# Mutations in a nanobody modelled against holo-[acyl-carrier-protein] synthase

The starting design is a 113-residue nanobody modelled against holo-[acyl-carrier-protein] synthase from Elusimicrobiota. All structures and outcomes here come from structure prediction, and none rests on a binding measurement. Residues are numbered sequentially along each chain, not by an antibody scheme.

Target: MNVGIDIEEVERFVKYVRDKKFLERIFAKEEISYSIPRKNVAQYLAARFAAKEAVWKALSTRNKKFTIADISVRNTKDGKPQVYIKNKKYKRIDISLSHTDKYVAAVAIAF

Starting nanobody: DVQLQASGGGSVQAGGSLRLSCVASQNILQFSRLGWYRQVPGSQRERVALIQHPIIEYAGSVEGRFTISRDNAKNSIYLQMNNLKPEDSAVYYCRASANRAYWGQGTQVTVSS

Structure prediction before any mutation:
Amino acid sequence: MNVGIDIEEVERFVKYVRDKKFLERIFAKEEISYSIPRKNVAQYLAARFAAKEAVWKALSTRNKKFTIADISVRNTKDGKPQVYIKNKKYKRIDISLSHTDKYVAAVAIAF
Amino acid sequence: DVQLQASGGGSVQAGGSLRLSCVASQNILQFSRLGWYRQVPGSQRERVALIQHPIIEYAGSVEGRFTISRDNAKNSIYLQMNNLKPEDSAVYYCRASANRAYWGQGTQVTVSS
């Protein structure tokens, strides 16, 4: 069992909300389409990024053949975040997200 | 348990260039964040450059002049600093982090007018 955690400033992502090339390099289409229509777009992007980073850290003991951009966090209809790596659901991991106006936190537990 | 050794600082005239190096005692692929920070006495340490593959970010004051890079085979992180200005004078620290953060000991950069 490995744990990863990441904290991100929402402000870090404000400048990227209109930078399509940057977003497409980091985020999956599903993450972008989920985040862009929201009022607080930067917060949603920060949350996806924090989750990617937390997942990356939770898998730190494995020989990784993927990048952060290959990790996506997609929500079920119930709002539960699910982890995908290279568009394939990754089942042996669980994540949770929390935020304030200024910060987002993500935790990932790989089992 | 991970040690970072920074080097390459020195004195240079404004407009000059320096290349900082930071060698890690362990494989740098284990880290999600690799960066350079700088500190002037009496001020907080500020982030200058960050690699969080594939993301590379720079402080606005150095963008276009500084380039961060890595060589995974040499467990090394670099900062190429071009067109140096007196306000770039500081102690520069490399940092590598994932679940924990590790810092280099610092290397002094002094830019004279």

The nanobody sits against a largely helical surface. In CDR1, S32 hydrogen-bonds to target E53, and R33 pairs with target D6 and E8. In CDR2, Q52 and E57 meet target R12, while P54 and I55 lie against a patch formed by target F22, R25, I26 and F49. Each candidate is compared with the parent sequence, the best design up to that point.

Candidate 1. Q52R replaces a CDR2 glutamine that hydrogen-bonds to target R12 and E53 and rests against target F49 and E53. The mutation is predicted to diminish binding sharply. No reliable pose emerges. A neutral amide can bond to both charges, whereas arginine is longer and would probably be repelled by target R12.

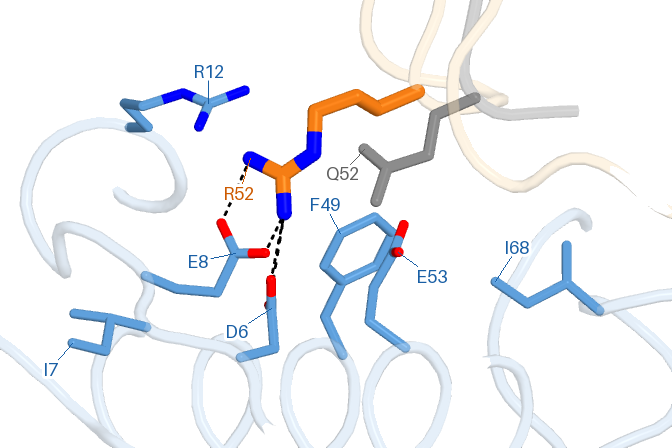
Q52R near target R12, F49 and E53, with the old side chain gray, the new one orange and target residues blue. These views use one predicted model apiece and draw its polar contacts as dashes; only those that persist from model to model count as bonds in the text.

Candidate 2. S32Y enlarges a CDR1 serine that hydrogen-bonds to target E53 and lies against target W56. The modelled interface deteriorates severely, and the placement of the nanobody becomes uncertain. A space that suits serine may be too tight for an aromatic ring.

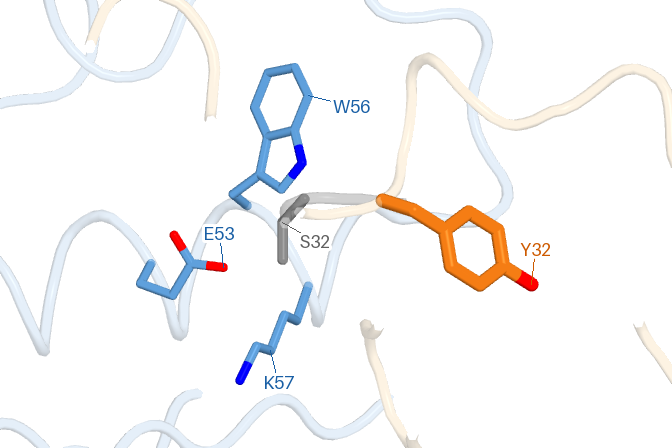
S32Y, laid onto the parent pose, with target E53, W56 and K57.

Candidate 3. H53L changes a CDR2 histidine that only grazes target I68. Predicted binding is essentially unchanged. Leucine finds no consistent partner, suggesting that this position contributes little in the starting pose.

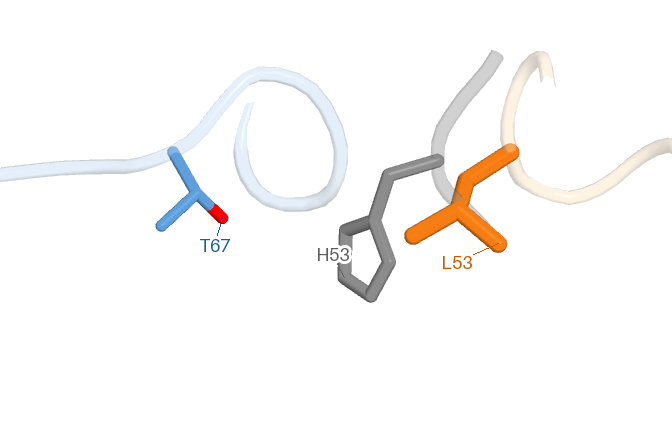
H53L with target T67.

Candidate 4. Q52W+N99Y replaces the glutamine linking target R12 and E53, along with a CDR3 asparagine that brushes target V3, G4, K57 and S60. This is a much poorer predicted binder, with no dependable pose. Tryptophan cannot reproduce the amide's pair of hydrogen bonds, although either new ring could be responsible.

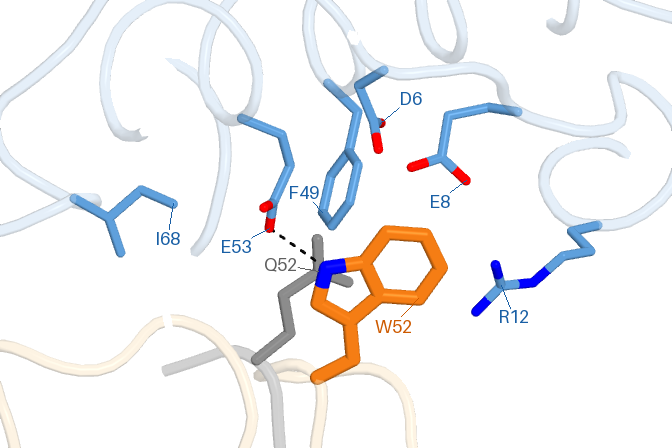
Q52W with target E8, R12, F49 and E53.

Candidate 5. E57Q neutralizes a CDR2 glutamate that forms a salt bridge with target R12 and a hydrogen bond with target Y16. The change is computed to be unfavorable, and the pose is no longer well defined. Glutamine keeps nearly the same shape, so the missing negative charge is the likely cause.

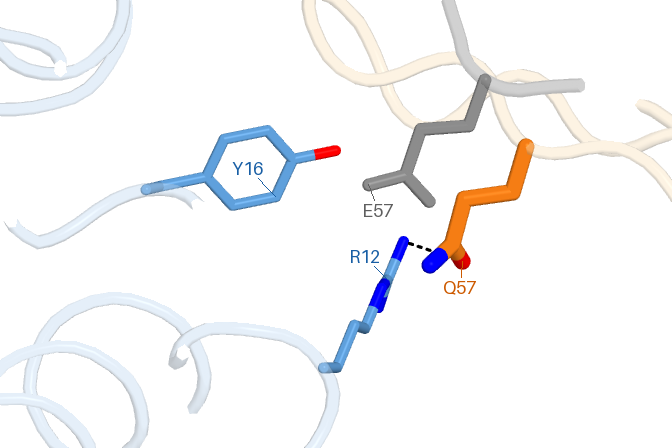
E57Q with target R12 and Y16.

Candidate 6. I55D+E57K alters the isoleucine nestled against target F22, I26 and F49 and the glutamate paired with target R12. Together they are predicted to diminish binding greatly, and no trustworthy pose remains. In the parent geometry, aspartate would sit among hydrophobic groups and lysine would face another positive charge. Both are plausible penalties, but their shares are unknown.

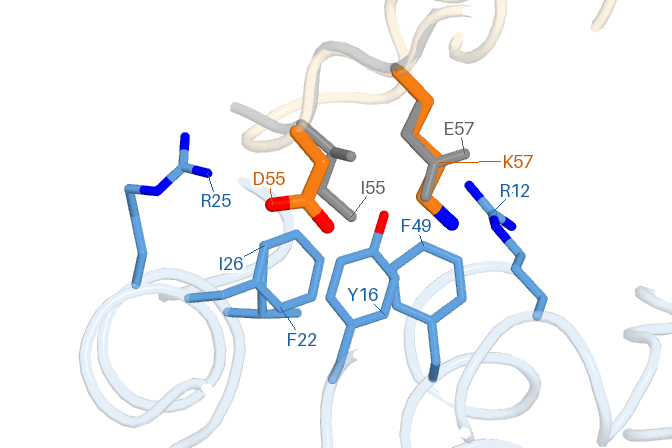
I55D+E57K, laid onto the parent pose, with target R12, Y16, F22, I26 and F49.

Candidate 7. E57K+A98D reverses the charge facing target R12 and replaces a CDR3 alanine in marginal contact with target K57. The pair is computed to be strongly unfavorable, with the docking unresolved. Any attraction between the aspartate and target K57 apparently fails to offset the lost salt bridge, and the aspartate may carry its own cost.

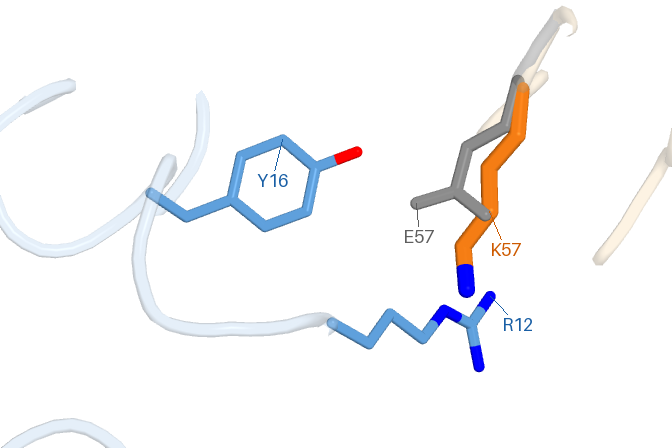
E57K, laid onto the parent pose, with target R12 and Y16.

Candidate 8. E57V+A98F puts hydrophobic residues in place of the glutamate at target R12 and the alanine near target K57. The modelled interface deteriorates markedly and has no settled pose. Valine cannot form the salt bridge, and phenylalanine may add crowding, but the two effects are not separated.

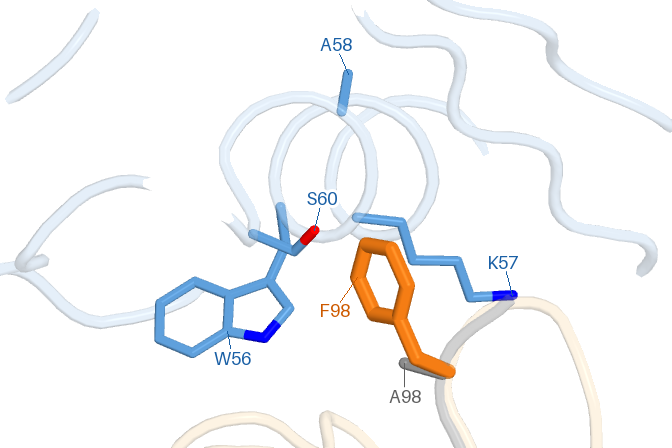
A98F, laid onto the parent pose, with target W56, K57, A58 and S60.

Candidate 9. S32G removes the side chain that meets target E53 and W56. The result is a poorer predicted binder whose position on the target is uncertain. Glycine has no hydroxyl and may loosen the loop. Taken with S32Y, this suggests a need for a small hydrogen-bonding side chain.

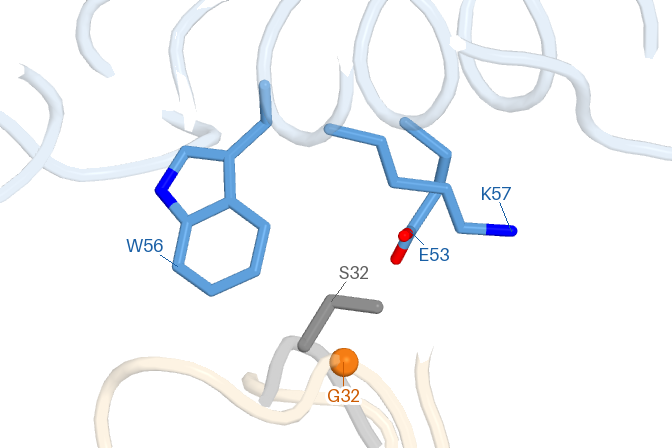
S32G with target E53, W56 and K57.

Candidate 10. R33H replaces an arginine that forms salt bridges with target D6 and E8 but also lies near the positive target residues R12 and K57. The mutation is predicted to diminish binding, and no clear pose is found. The shorter histidine may give up the bridges without gaining anything in return, which need not mean that a charge is required.

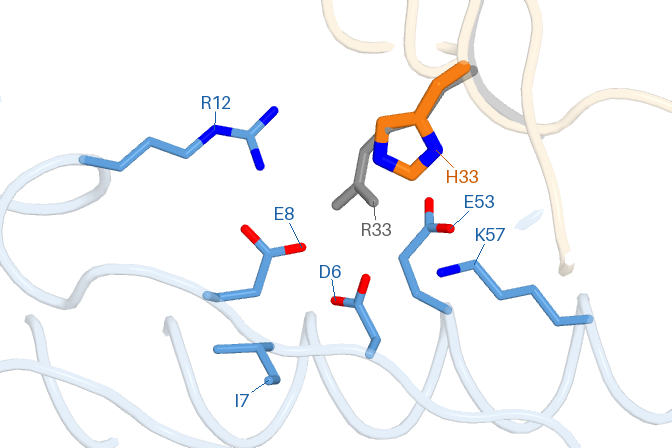
R33H with target D6, E8, R12 and K57.

Candidate 11. L29S+R33Y changes a CDR1 leucine with no stable target contact and the same arginine beside target D6 and E8. The modelled interface improves, and this becomes the parent sequence. S29 lightly touches target W56 and T67, while Y33 has no persistent partner. CDR2 contacts shift: H53 gains target A69 and P54 gains target F22 and F49, but Q52 loses its hydrogen bond to target E53 and I55 leaves target I26. Relief of repulsion from target R12 and K57 may help, though histidine should also have offered that. The contacts do not clearly explain the gain, and neither mutation can be credited alone.

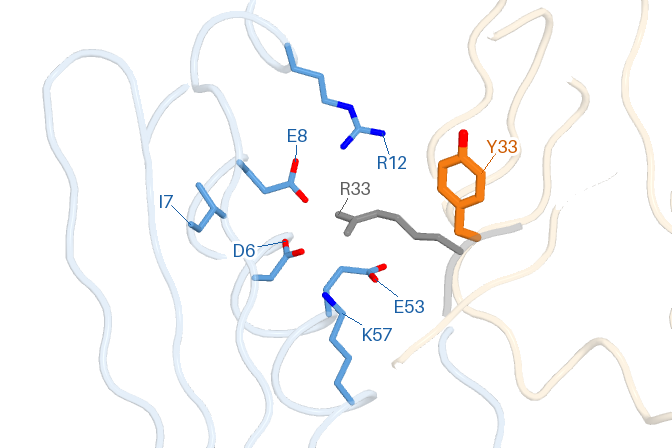
R33Y with target D6, E8, R12 and K57.

Candidate 12. P54E replaces a CDR2 proline now resting against target F22, R25, I26 and F49. It is predicted to boost binding substantially and is carried forward. E54 keeps contact with target R25 and I26 and adds a salt bridge to that arginine. Y33 now hydrogen-bonds to target D6 and K57 and lies along the lysine, while Q52, H53 and I55 each give up a packing contact. Glutamate probably suits this edge of the patch because its carbon chain can cover hydrophobic surface while its tip reaches the positive charge.

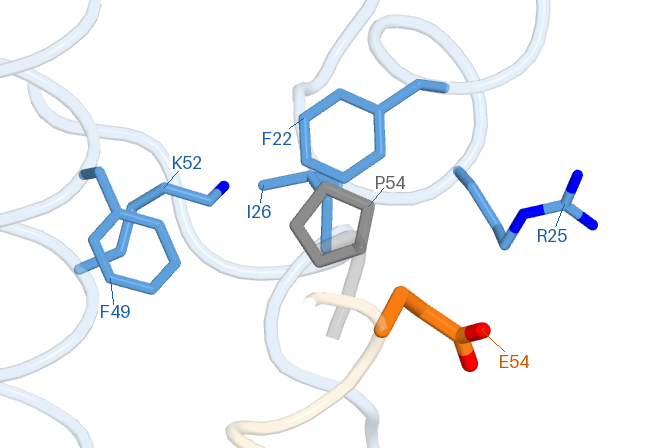
P54E with target F22, R25, I26 and F49.

Candidate 13. H53R changes a histidine that, in this parent, hydrogen-bonds to target E53 and contacts target W56 and I68. The mutation is computed to be unfavorable. Arginine nevertheless forms a salt bridge with target E53 and touches target I26, F49, W56 and I68. Q52 gains a hydrogen bond to target E8, and I55 trades target F49 for Y16. Disturbing I55, or burying a charge among hydrophobic residues, may cost more than the bridge returns.

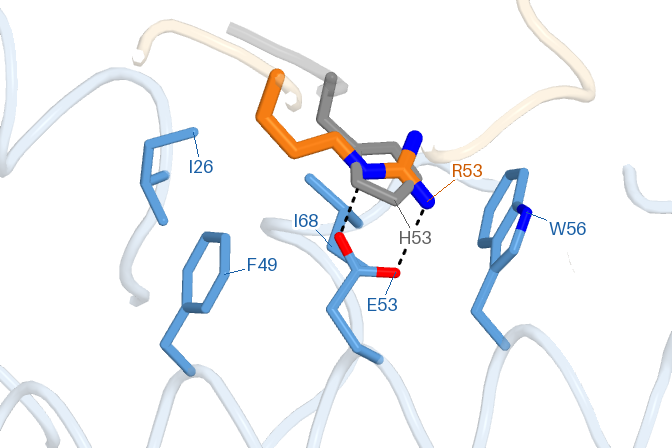
H53R with target I26, F49, E53, W56 and I68.

Candidate 14. A98T enlarges the CDR3 alanine that just reaches target K57. This is a better predicted binder and becomes the parent sequence. T98 fits against target K57 and S60. In CDR1, Q30 gains contact with target N63 and K64, including a hydrogen bond to the K64 backbone. The modest extra bulk probably fills a gap and may help seat CDR1 against that target loop.

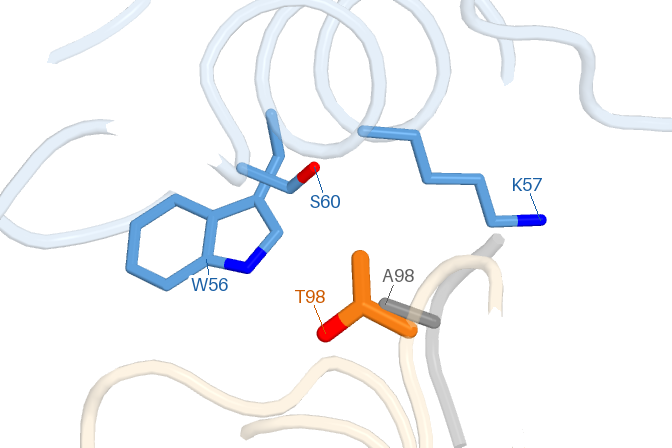
A98T with target W56, K57 and S60.

Candidate 15. S32G is tested in the current parent, where the serine still hydrogen-bonds to target E53. The modelled interface deteriorates greatly. Glycine only skims target W56. The Q30 backbone loses its hydrogen bond to target W56, and Y33 loses its bonds to target D6 and K57, although E57 regains one to target Y16. The serine thus appears to hold its CDR1 neighbors in place as well.

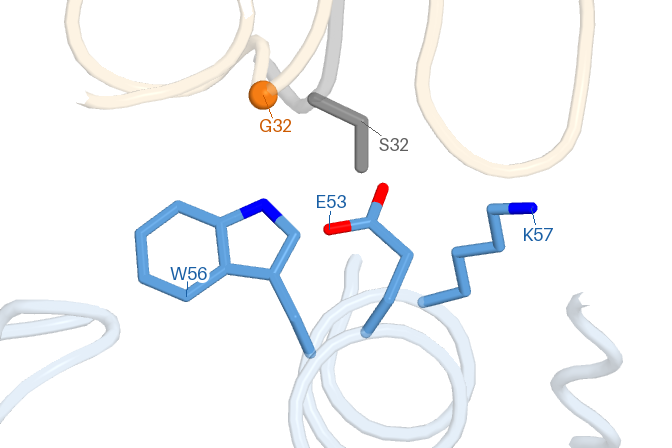
S32G with target E53, W56 and K57.

Candidate 16. Q52N+E54F shortens the amide bonded to target R12 and E53 and replaces the glutamate that meets target R25 and I26. The combination is a far poorer predicted binder and yields no reliable pose. Asparagine may be too short to link both partners, and phenylalanine cannot form a salt bridge. Either could account for the loss.

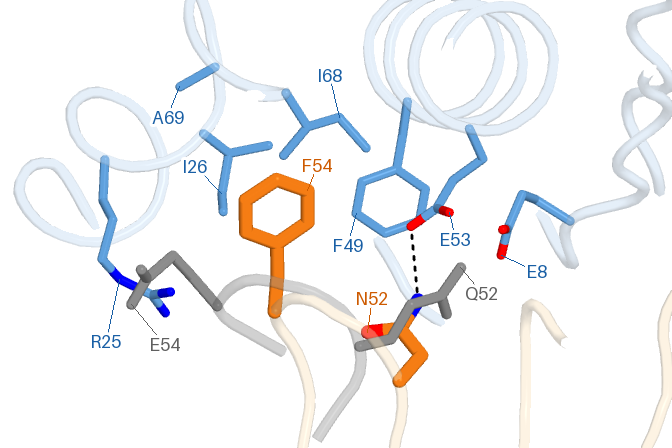
Q52N+E54F with target R25, I26, F49 and E53.

Candidate 17. I56V trims a CDR2 isoleucine in faint contact with target Y16. The change is computed to be about neutral, and the parent is retained. Valine has no lasting target contact, consistent with a peripheral position.

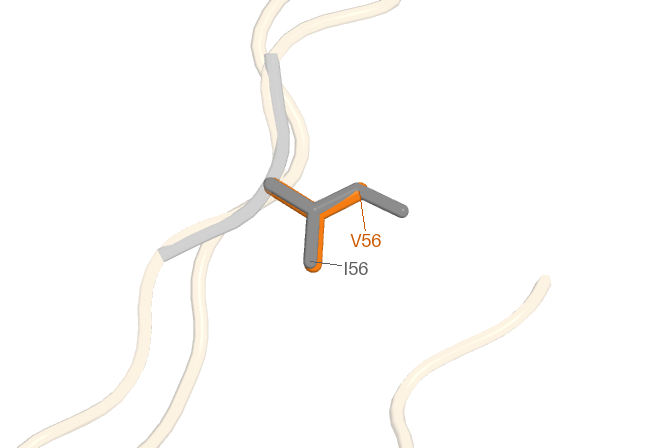
I56V, with no target residue close enough to be drawn.

Candidate 18. Q30R+E57R replaces the glutamine that engages target W56, N63 and K64 and the glutamate paired with target R12. The mutations are predicted to diminish binding strongly. R30 retains only glancing contact with target W56 and K64. R57 forms a salt bridge with target E8 but presses against the like charge of target R12. Q52 exchanges its hydrogen bond to target E53 for bonds to target D6 and E8, and E54 picks up target F22. Both arginines sit near positive target residues, so repulsion at either could outweigh the new contacts.

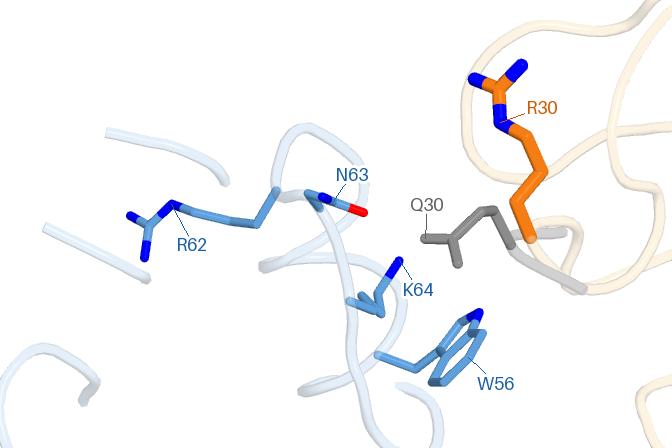
Q30R with target W56, R62, N63 and K64.

The best design overall is candidate 14, carrying L29S+R33Y+P54E+A98T. It is a far better predicted binder than the starting design, and its interface is modelled with confidence.

Final nanobody: DVQLQASGGGSVQAGGSLRLSCVASQNISQFSYLGWYRQVPGSQRERVALIQHEIIEYAGSVEGRFTISRDNAKNSIYLQMNNLKPEDSAVYYCRASTNRAYWGQGTQVTVSS

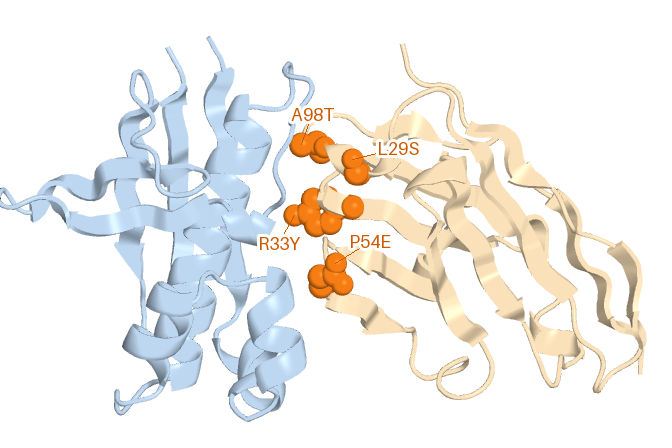
The final complex, with the target pale blue, the nanobody pale orange and the side chains that differ from the start as orange spheres.

For this target, the predictions favor acidic side chains at nanobody positions 54 and 57, facing target R25 and R12. Between them, hydrophobic I55 covers target F13, F22 and F49, though it was never varied alone. Target E53 is best met by hydrogen-bond donors: a small serine at nanobody position 32, a glutamine at 52 that also reaches target R12, and a histidine at 53. A tyrosine at 33, introduced together with L29S, links target D6 and K57. At the edge, Q30 holds target W56, N63 and K64, while a compact threonine at 98 and N99 engage target K57 and S60.

The predictions argue against removing or reversing the charge at nanobody position 57, placing arginine at 52 or 53, and using either glycine or a large ring at 32. An added salt bridge does not ensure better predicted binding, and it appears to help only when the side chain also suits its neighbors.